Minibinder mutations against a methylated-DNA--protein-cysteine methyltransferase

The target is the methylated-DNA--protein-cysteine methyltransferase from unclassified Candidatus Bipolaricaulota.

Target sequence: MHWGAVRTSWGIFHTAWDEHGICRLEFPGRRPAARPTSSQLLTRLTRELEAFFQGERREFSLPLSLAGTPFQLAVWEELRKVPYGTVVSYGELASRIGRPRAARAVGGAVGANPVPILIPCHRVVRASGELGGFGPGPEWKRRLLELEGALEKGPGRLLGGRAPSAAPAEA

Starting binder sequence: MLEKIFDEFAEALREFLKRQGIRITEQRARVYRKEFRENPLKFLRYNYRTYQANGFSKEQKEEIDRIFRKYYRKAKEALQ

A model of the two together, with the target as the first chain:
């Protein structure tokens, strides 16, 4: 497993990859201890992630190398289907994987996502329209949703502020 | 009649996404309408690529293709 810095206009991210693809993406704030290496995969990720932050790219072409429980992998696979600028609730995602009563466990799998942004866990919100949690922190989730036009720009939306309505917020 | 074409497109897309448990937010719908008004054909080409690049199944991508081709044709005819 190799590590590298992904230098972007939104900060310095860190990524890990193997022979099969991207394994991890970590938000700015903590530097991994491993010695960095270079690769074409790191160069591609840096270019695509910067274009994404500039609003010039909405999808990624990078291969992923994911390891997790069958349940985690099922959740992450369904997340890959959630398009730019759209959202899904924890309950809806649970239903999609055939576990409609497992929304809390889905939240755990969403939080364990090793490659945020590339697997768009920031697009999972509560049925109420509240944003819910995000491993890198709520400010990063808000910023991503605002970039995608899924959330109107504004000051904090922890509870019912100017957060986008999750209408239609059916069960 | 571009507004009616957009309304029908948005409903078809929303219905497809709803079967996947996916919702377009009100803010994103407003952005889509604005982008469609500015350039309907460019809007449809760009979002087609977005939806085709996602992790949908082959069958789901075929349905996406049918939706976008239908409304591209309608928008193109309306602009003539």
């Amino acid at each position: 497993m190799h590590w590298g810095a992904v230098r972007t206009s939104w900060g310095i991210f860190h990524t890990a990859w193997d022979e099969h693809g991207i394994c991890r993406l970590e938000f700015p704030g903590r530097r991994p201890a491993a010695r960095p290496t270079s690769s074409q995969l790191l160069t591609r990720l840096t270019r695509e992630l910067e274009a994404f932050f500039q609003g010039e790219r909405r999808e990624f072409s990078l291969p992923l190398s994911l390891a997790g429980t069958p349940f985690q992998l099922a959740v992450w696979e369904e997340l890959r289907k959630v398009p730019y600028g759209t959202v899904v609730s924890y309950g809806e995602l649970a239903s999609r994987i055939g576990r409609p009563r497992a929304a809390r466990a889905v939240g755990g799998a969403v939080g364990a996502n090793p490659v945020p942004i590339l697997i768009p866990c920031h697009r999972v919100v509560r049925a109420s329209g509240e944003l819910g949690g995000f491993g890198p922190g709520p400010e990063w989730k808000r910023r991503l949703l605002e970039l995608e036009g899924a959330l109107e720009k504004g000051p904090g939306r922890l509870l019912g502020g100017r957060a986008p309505s999750a209408a239609p917020a059916e069960a | 009649m571009l507004e009616k074409i957009f309304d029908e497109f948005a409903e078809a897309l929303r219905e497809f996404l709803k079967r996947q448990g996916i919702r377009i937010t009100e803010q994103r719908a407003r952005v889509y309408r604005k982008e469609f008004r500015e350039n309907p054909l460019k809007f449809l080409r760009y979002n087609y690529r977005t939806y085709q690049a996602n992790g949908f199944s082959k069958e789901q991508k075929e349905e996406i293709d049918r939706i976008f081709r239908k409304y591209y044709r309608k928008a193109k005819e309306a602009l003539q």

All structures and effects on binding described here are computed predictions, not measurements.

The first candidate carries Y46R and A53G in the binder's third helix, where Tyr46 lies against target Arg58 and Ala53 against target Glu59. It is expected to be a stronger binder than the starting design, and both mutations are kept. Arg46 stays against Arg58 despite their like charges and hydrogen-bonds to the backbone of target Gly55, while Gly53 only grazes Glu59. Binder Asn54 also gains a hydrogen bond to the backbone of target Lys81. Losing the old side chains may let the helix settle differently, but neither mutation can be credited alone.

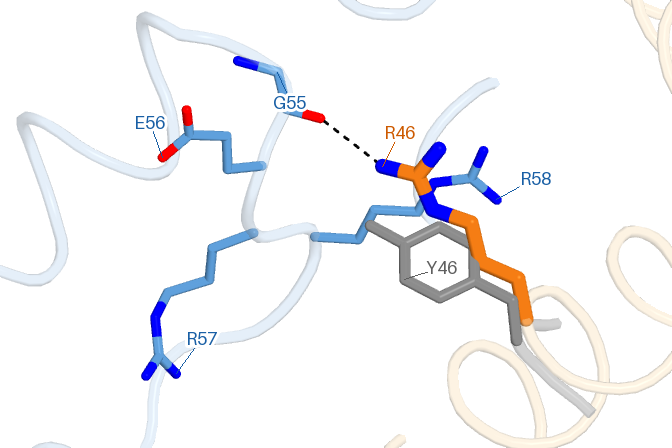
Y46R beside target Gly55 to Arg58, with the old side chain in gray, the new one in orange and target residues in blue. Only one of the repeated predictions is pictured each time, with dashes for its possible hydrogen bonds; a bond that most other predictions lack is treated as absent in the text.

The next candidate combines T25Q and Y51F. Binder Thr25, in the loop after the first helix, touches target Val87 and Ala150 and hydrogen-bonds to the latter's backbone, while Tyr51 in the third helix rests on target Pro83. The prediction is a weaker binder than the best design so far, so the pair is dropped. Its placement on the target is too uncertain to assign new contacts. Glutamine may be too long to reproduce threonine's close fit, though the missing tyrosine hydroxyl could also matter.

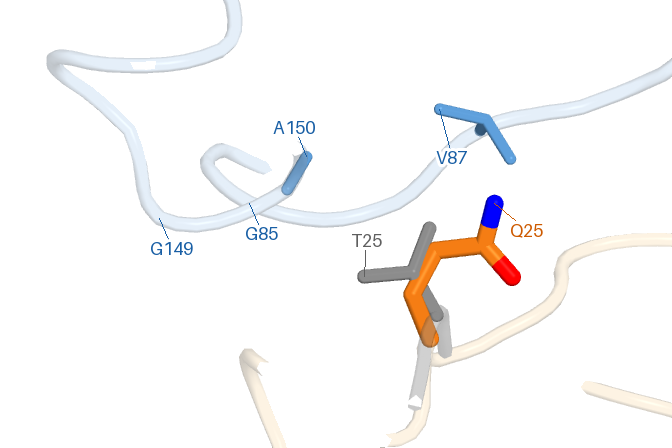
T25Q with target Gly85, Val87, Gly149 and Ala150.

R23I and Y51E change the binder's loop residue Arg23, which lies along target Val87 and pairs with its backbone, and again the tyrosine on target Pro83. This candidate is expected to bind far more weakly and is discarded. It cannot be placed reliably either. A charged glutamate is plausibly a poor substitute for an aromatic ring against proline, but the isoleucine may share the blame.

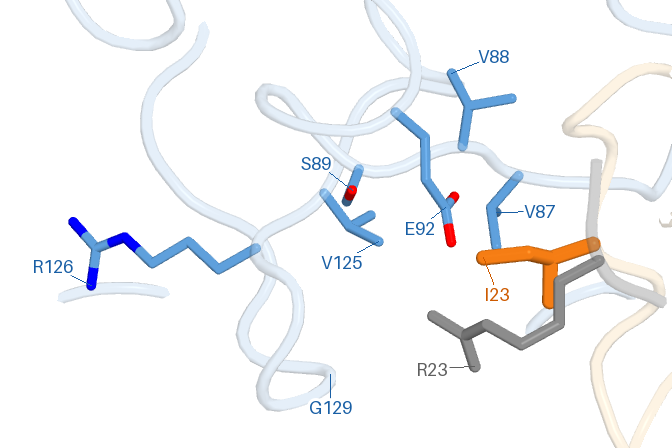
R23I laid onto the earlier design's pose, near target Val87, Ser89 and Glu92.

V31I alters a residue in the binder's second helix that only just reaches target Gly149. The result is expected to be a far stronger binder and becomes the best design so far. Ile31 now sits snugly against Gly149. Glycine leaves its backbone accessible, and isoleucine's extra carbon probably fills a small gap over it.

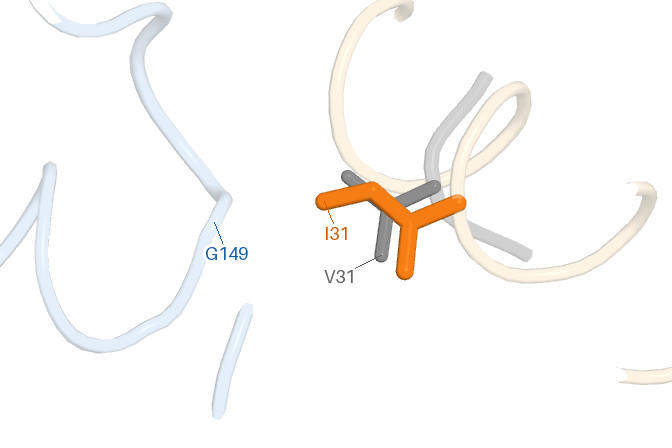
V31I opposite target Gly149.

E11K and Q27G come next. Binder Glu11, in the first helix, has no consistent partner on the target, whereas Gln27 in the second helix touches target Leu151 and Glu152. Stronger binding is expected, and both mutations are carried forward. Lys11 stays off the target, and Gly27 merely brushes target Gly149, Ala150 and Glu152. The neighboring binder loop gains contacts, however: Ile22 meets target Val82, Arg23 meets target Leu159, and Thr25 adds a hydrogen bond to the backbone of target Gly85. Removing the glutamine may give the loop room to seat, although a contribution from Lys11 cannot be excluded.

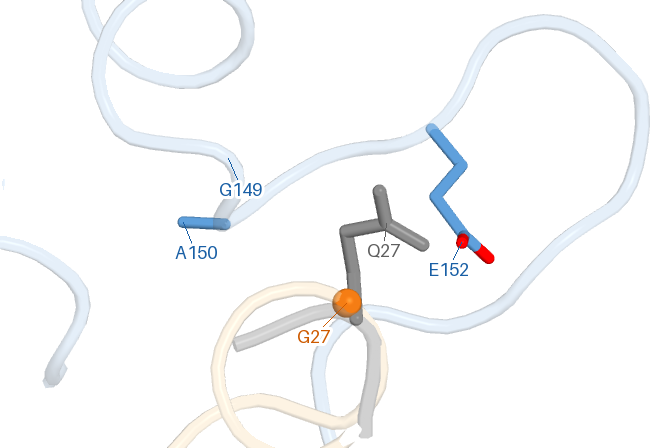
Q27G, with the old binder laid onto the new pose, near target Gly149, Ala150 and Glu152.

R23M and T25Y both fall in that loop. Arg23 pairs with the backbone of target Val87 and touches Leu159, while Thr25 hydrogen-bonds to target Gly85 and Ala150 amid Thr86, Val87 and Leu158. A far weaker binder is predicted, and neither mutation is kept. Met23 retains the backbone pairing, but Tyr25 loses the threonine's hydrogen bonds, the binder shifts, and its Glu26 no longer pairs with target Leu158. The ring is probably too large for this site.

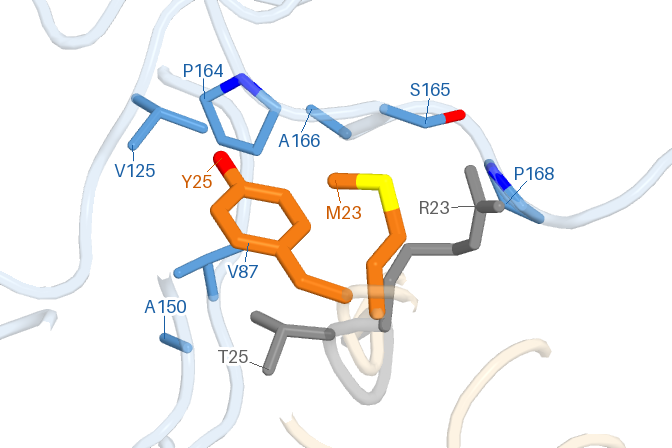
T25Y and R23M among target Val87, Ala150, Pro164, Ala166 and Pro168.

R14M and R37I replace arginines in the binder's first and second helices, neither in sustained contact with the target. The candidate is expected to be a much weaker binder and is set aside. The new residues make no lasting contact either, though binder Thr25 loses a hydrogen bond to target Gly85 and its contact with Thr86. Contacts at the mutated positions do not explain the result.

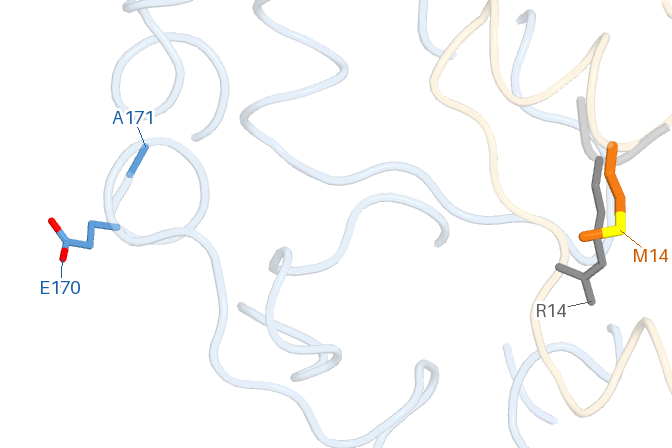
R14M with target Glu170 and Ala171.

T25L and R30Y replace the binder's loop threonine, bonded to target Gly85 and Ala150, and a second-helix arginine that forms a salt bridge with target Glu152. Predicted binding is far weaker, so the best design so far stands. Leu25 keeps the backbone pairing with Gly85 but has no hydroxyl for side-chain hydrogen bonds, and Tyr30 trades the salt bridge for a glancing contact with target Glu170. Either loss could account for the decline.

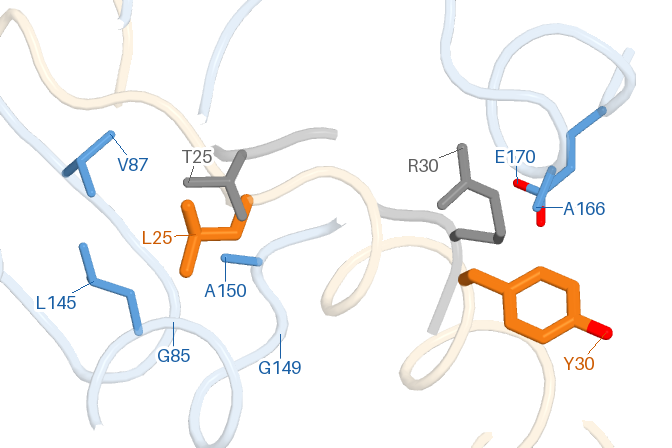
T25L and R30Y with target Gly85, Val87, Ala150 and Glu170.

Another candidate pairs Q20Y with A29L. Binder Gln20, in the first helix, hydrogen-bonds to target Arg96 through both backbone and side chain, while Ala29 in the second helix does not engage the target. It is expected to be a far weaker binder and is not retained. Tyr20 keeps the backbone bond and leans on Arg96, Leu29 finds no partner, and binder Thr25 loses a hydrogen bond to target Gly85. The bulkier leucine might disturb the nearby loop, but this pair alone cannot separate the two effects.

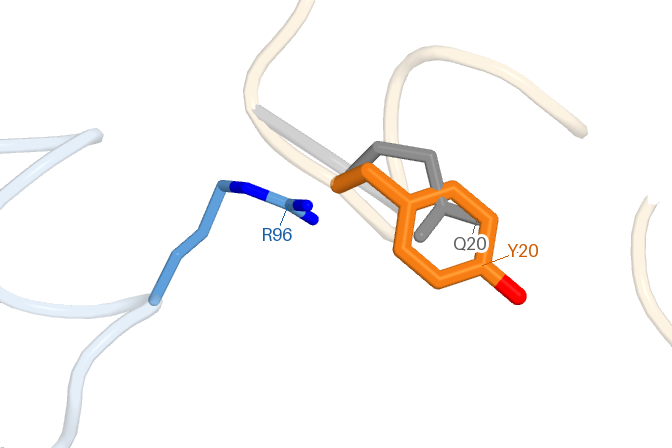
Q20Y beside target Arg96.

E3I and R46D alter binder Glu3, outside the interface in the first helix, and Arg46, which touches target Arg58 and bonds to the backbone of target Gly55. Expected binding is about the same, and the mutations are not adopted. Neither new residue holds a contact, so aspartate forms no salt bridge with Arg58 despite its opposite charge. The contacts of Arg46 appear to be dispensable.

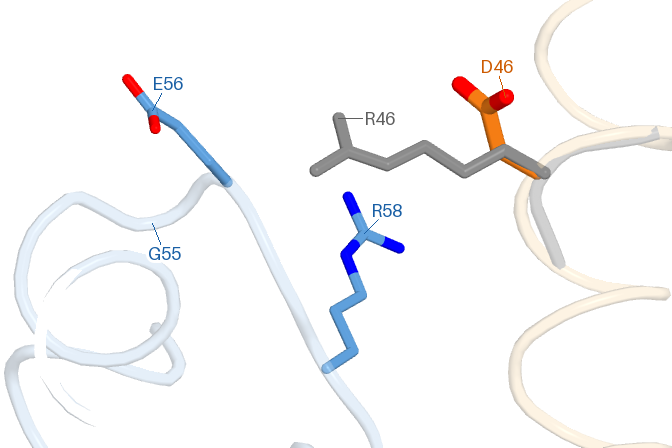
R46D near target Gly55, Glu56 and Arg58.

R30N and N54R change the binder's salt-bridge partner for target Glu152 and an asparagine in the loop after the third helix, which bonds to the backbone of target Lys81 and touches Pro83. This candidate is expected to bind much more weakly and is dropped. Asn30 hardly reaches Glu152, and Arg54 makes no stable contact. Asparagine lacks the length and charge for the bridge, and arginine seems too long for the close backbone bond, so both may contribute.

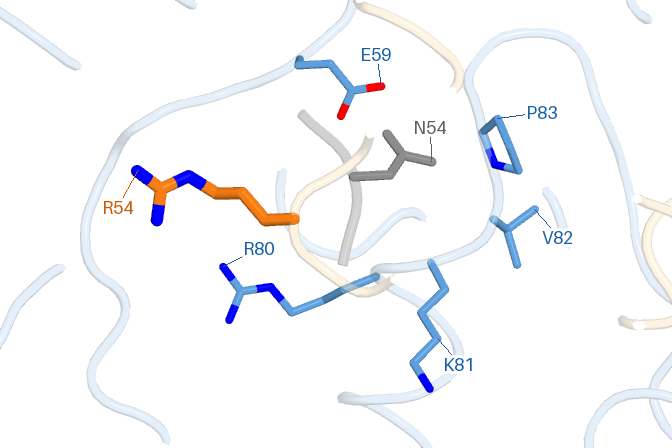
N54R with target Glu59 and Arg80 to Pro83.

R46A on its own shortens the binder side chain that meets target Gly55 and Arg58. The candidate is expected to be neither a stronger nor a weaker binder, and Arg46 stays. Ala46 gives up both contacts, which suggests that they add little overall, perhaps because repulsion from Arg58 offsets the hydrogen bond. The first candidate's gain therefore more likely comes from removing Tyr46 or from A53G.

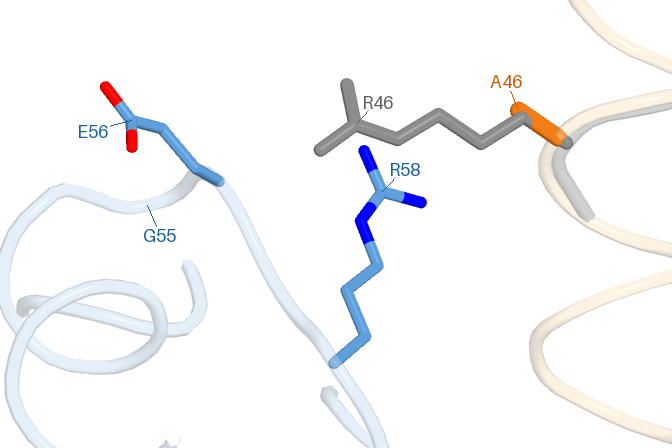
R46A near target Gly55, Glu56 and Arg58.

R33K and R37D replace two arginines in the binder's second helix, both without regular target contacts. A weaker binder is expected, and the pair is discarded. Lys33 and Asp37 likewise stay clear of the target. Binder Arg23 gains a salt bridge with target Glu92, while Thr25 loses a hydrogen bond to target Gly85. Both candidates lacking Arg37 fare worse, hinting at a role in the binder's fold or overall charge, but direct contacts give no explanation.

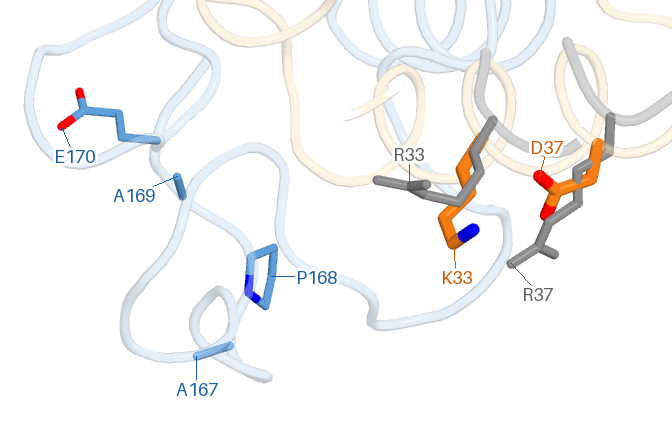
R33K and R37D with target Ala167 to Glu170.

A29L and R30P change neighbors in the binder's second helix, the alanine outside the interface and the arginine bridging to target Glu152. Binding is predicted to be far weaker, and neither is carried forward. Both new residues lack a target partner, and binder Thr25 loses its hydrogen bond to target Ala150 and its contact with Leu158. Besides removing the salt bridge, proline may distort the helix, and Leu29 may add strain of its own.

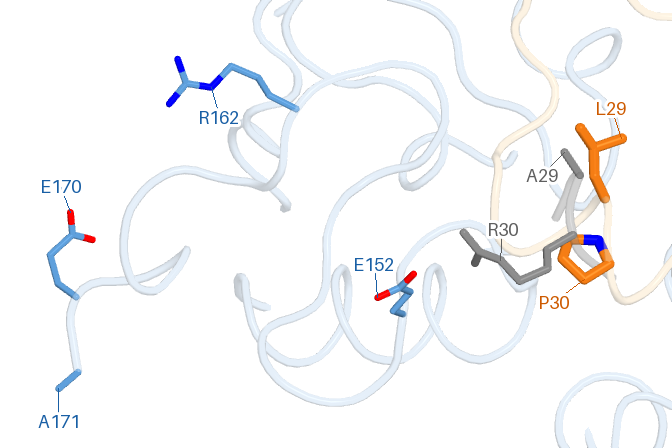
R30P and A29L with target Glu152, Arg162, Glu170 and Ala171.

Q20Y returns alongside R46L, changing the binder's glutamine at target Arg96 and its arginine at target Gly55 and Arg58. This candidate is expected to bind about as well as the best design so far, which remains in place. Tyr20 rests against Arg96 and Leu46 against Arg58, both without hydrogen bonds. Tyrosine thus seems tolerated at position 20, making A29L the likelier cause of the large loss when those two mutations are combined.

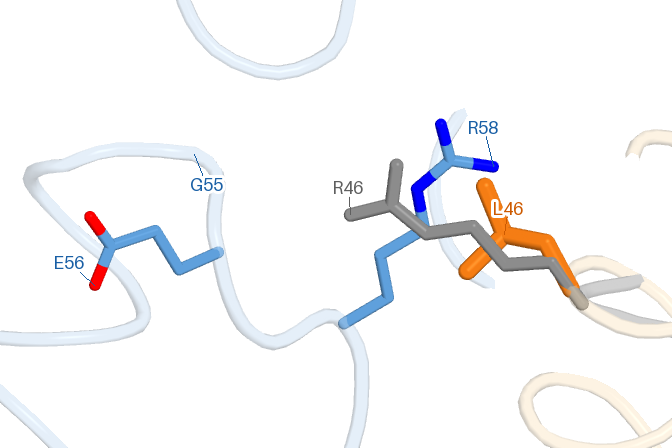
R46L near target Gly55, Glu56 and Arg58.

R30V and R46H replace the binder arginine paired with target Glu152 and the one beside target Gly55 and Arg58. The expectation is a far weaker binder, and the mutations are not kept. Val30 loses touch with the target, and His46 only skims Arg58. Since position 46 accepts aspartate, alanine and leucine, the loss of Arg30 and its salt bridge is the more probable cause.

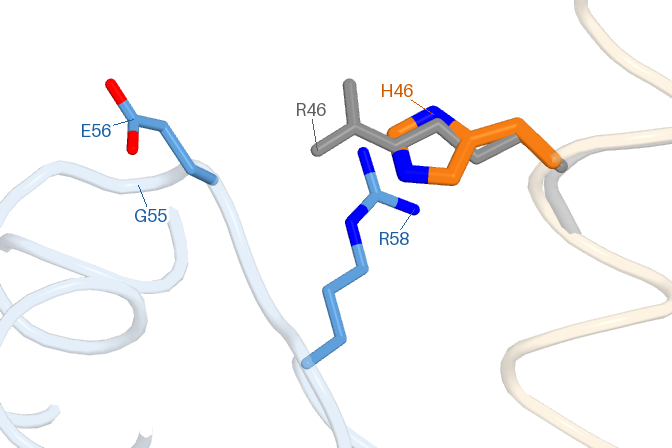
R46H near target Gly55, Glu56 and Arg58.

The best design overall is the fifth candidate, which carries E11K, Q27G, V31I, Y46R and A53G. It is expected to be a far stronger binder than the starting design, and its interface is predicted with confidence.

Final binder sequence: MLEKIFDEFAKALREFLKRQGIRITEGRARIYRKEFRENPLKFLRRNYRTYQGNGFSKEQKEEIDRIFRKYYRKAKEALQ

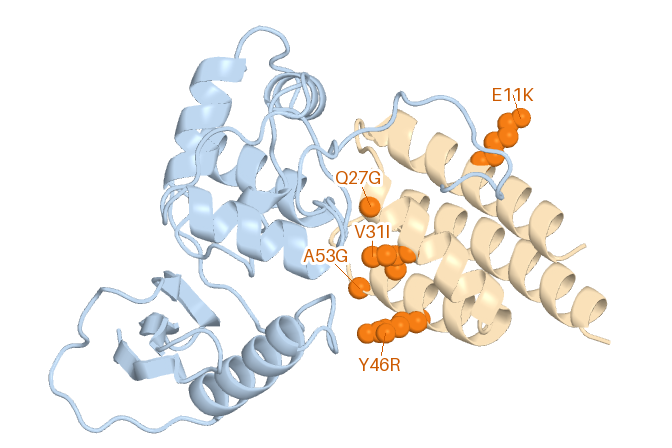
The whole final complex, with the target in pale blue, the binder in pale orange and side chains that differ from the start as orange spheres.

Against this target, the predictions favor a binder that fits closely along exposed loop backbone. Binder Ile22 supplies a nonpolar side chain against target Val82, Pro83 and Thr86, while the backbones of Arg23, Glu26 and Arg28 pair with target Val87, Leu158 and Gly149, respectively. Position 25 favors a small, hydroxyl-bearing threonine that bonds to target Gly85 and Ala150. Isoleucine at 31, over target Gly149, is the only gain traced to a single mutation, and glycine at 27 may help by making room. Position 30 favors a long, positive side chain for target Glu152: every candidate lacking Arg30 is predicted to bind far more weakly, although each carries a second mutation. Around target Lys81 and Pro83, the favored design keeps the aromatic Tyr51 and Phe56 and the short, hydrogen-bonding Asn54.

Binder position 46 accepts varied side chains, and position 20 appears to tolerate tyrosine. On the evidence of paired mutations, the predictions disfavor larger residues at 25, leucine at 29, and replacing Arg23, Tyr51 or Asn54. They also argue for caution with Arg14, Arg33 and Arg37, even though these make no lasting contact with the target.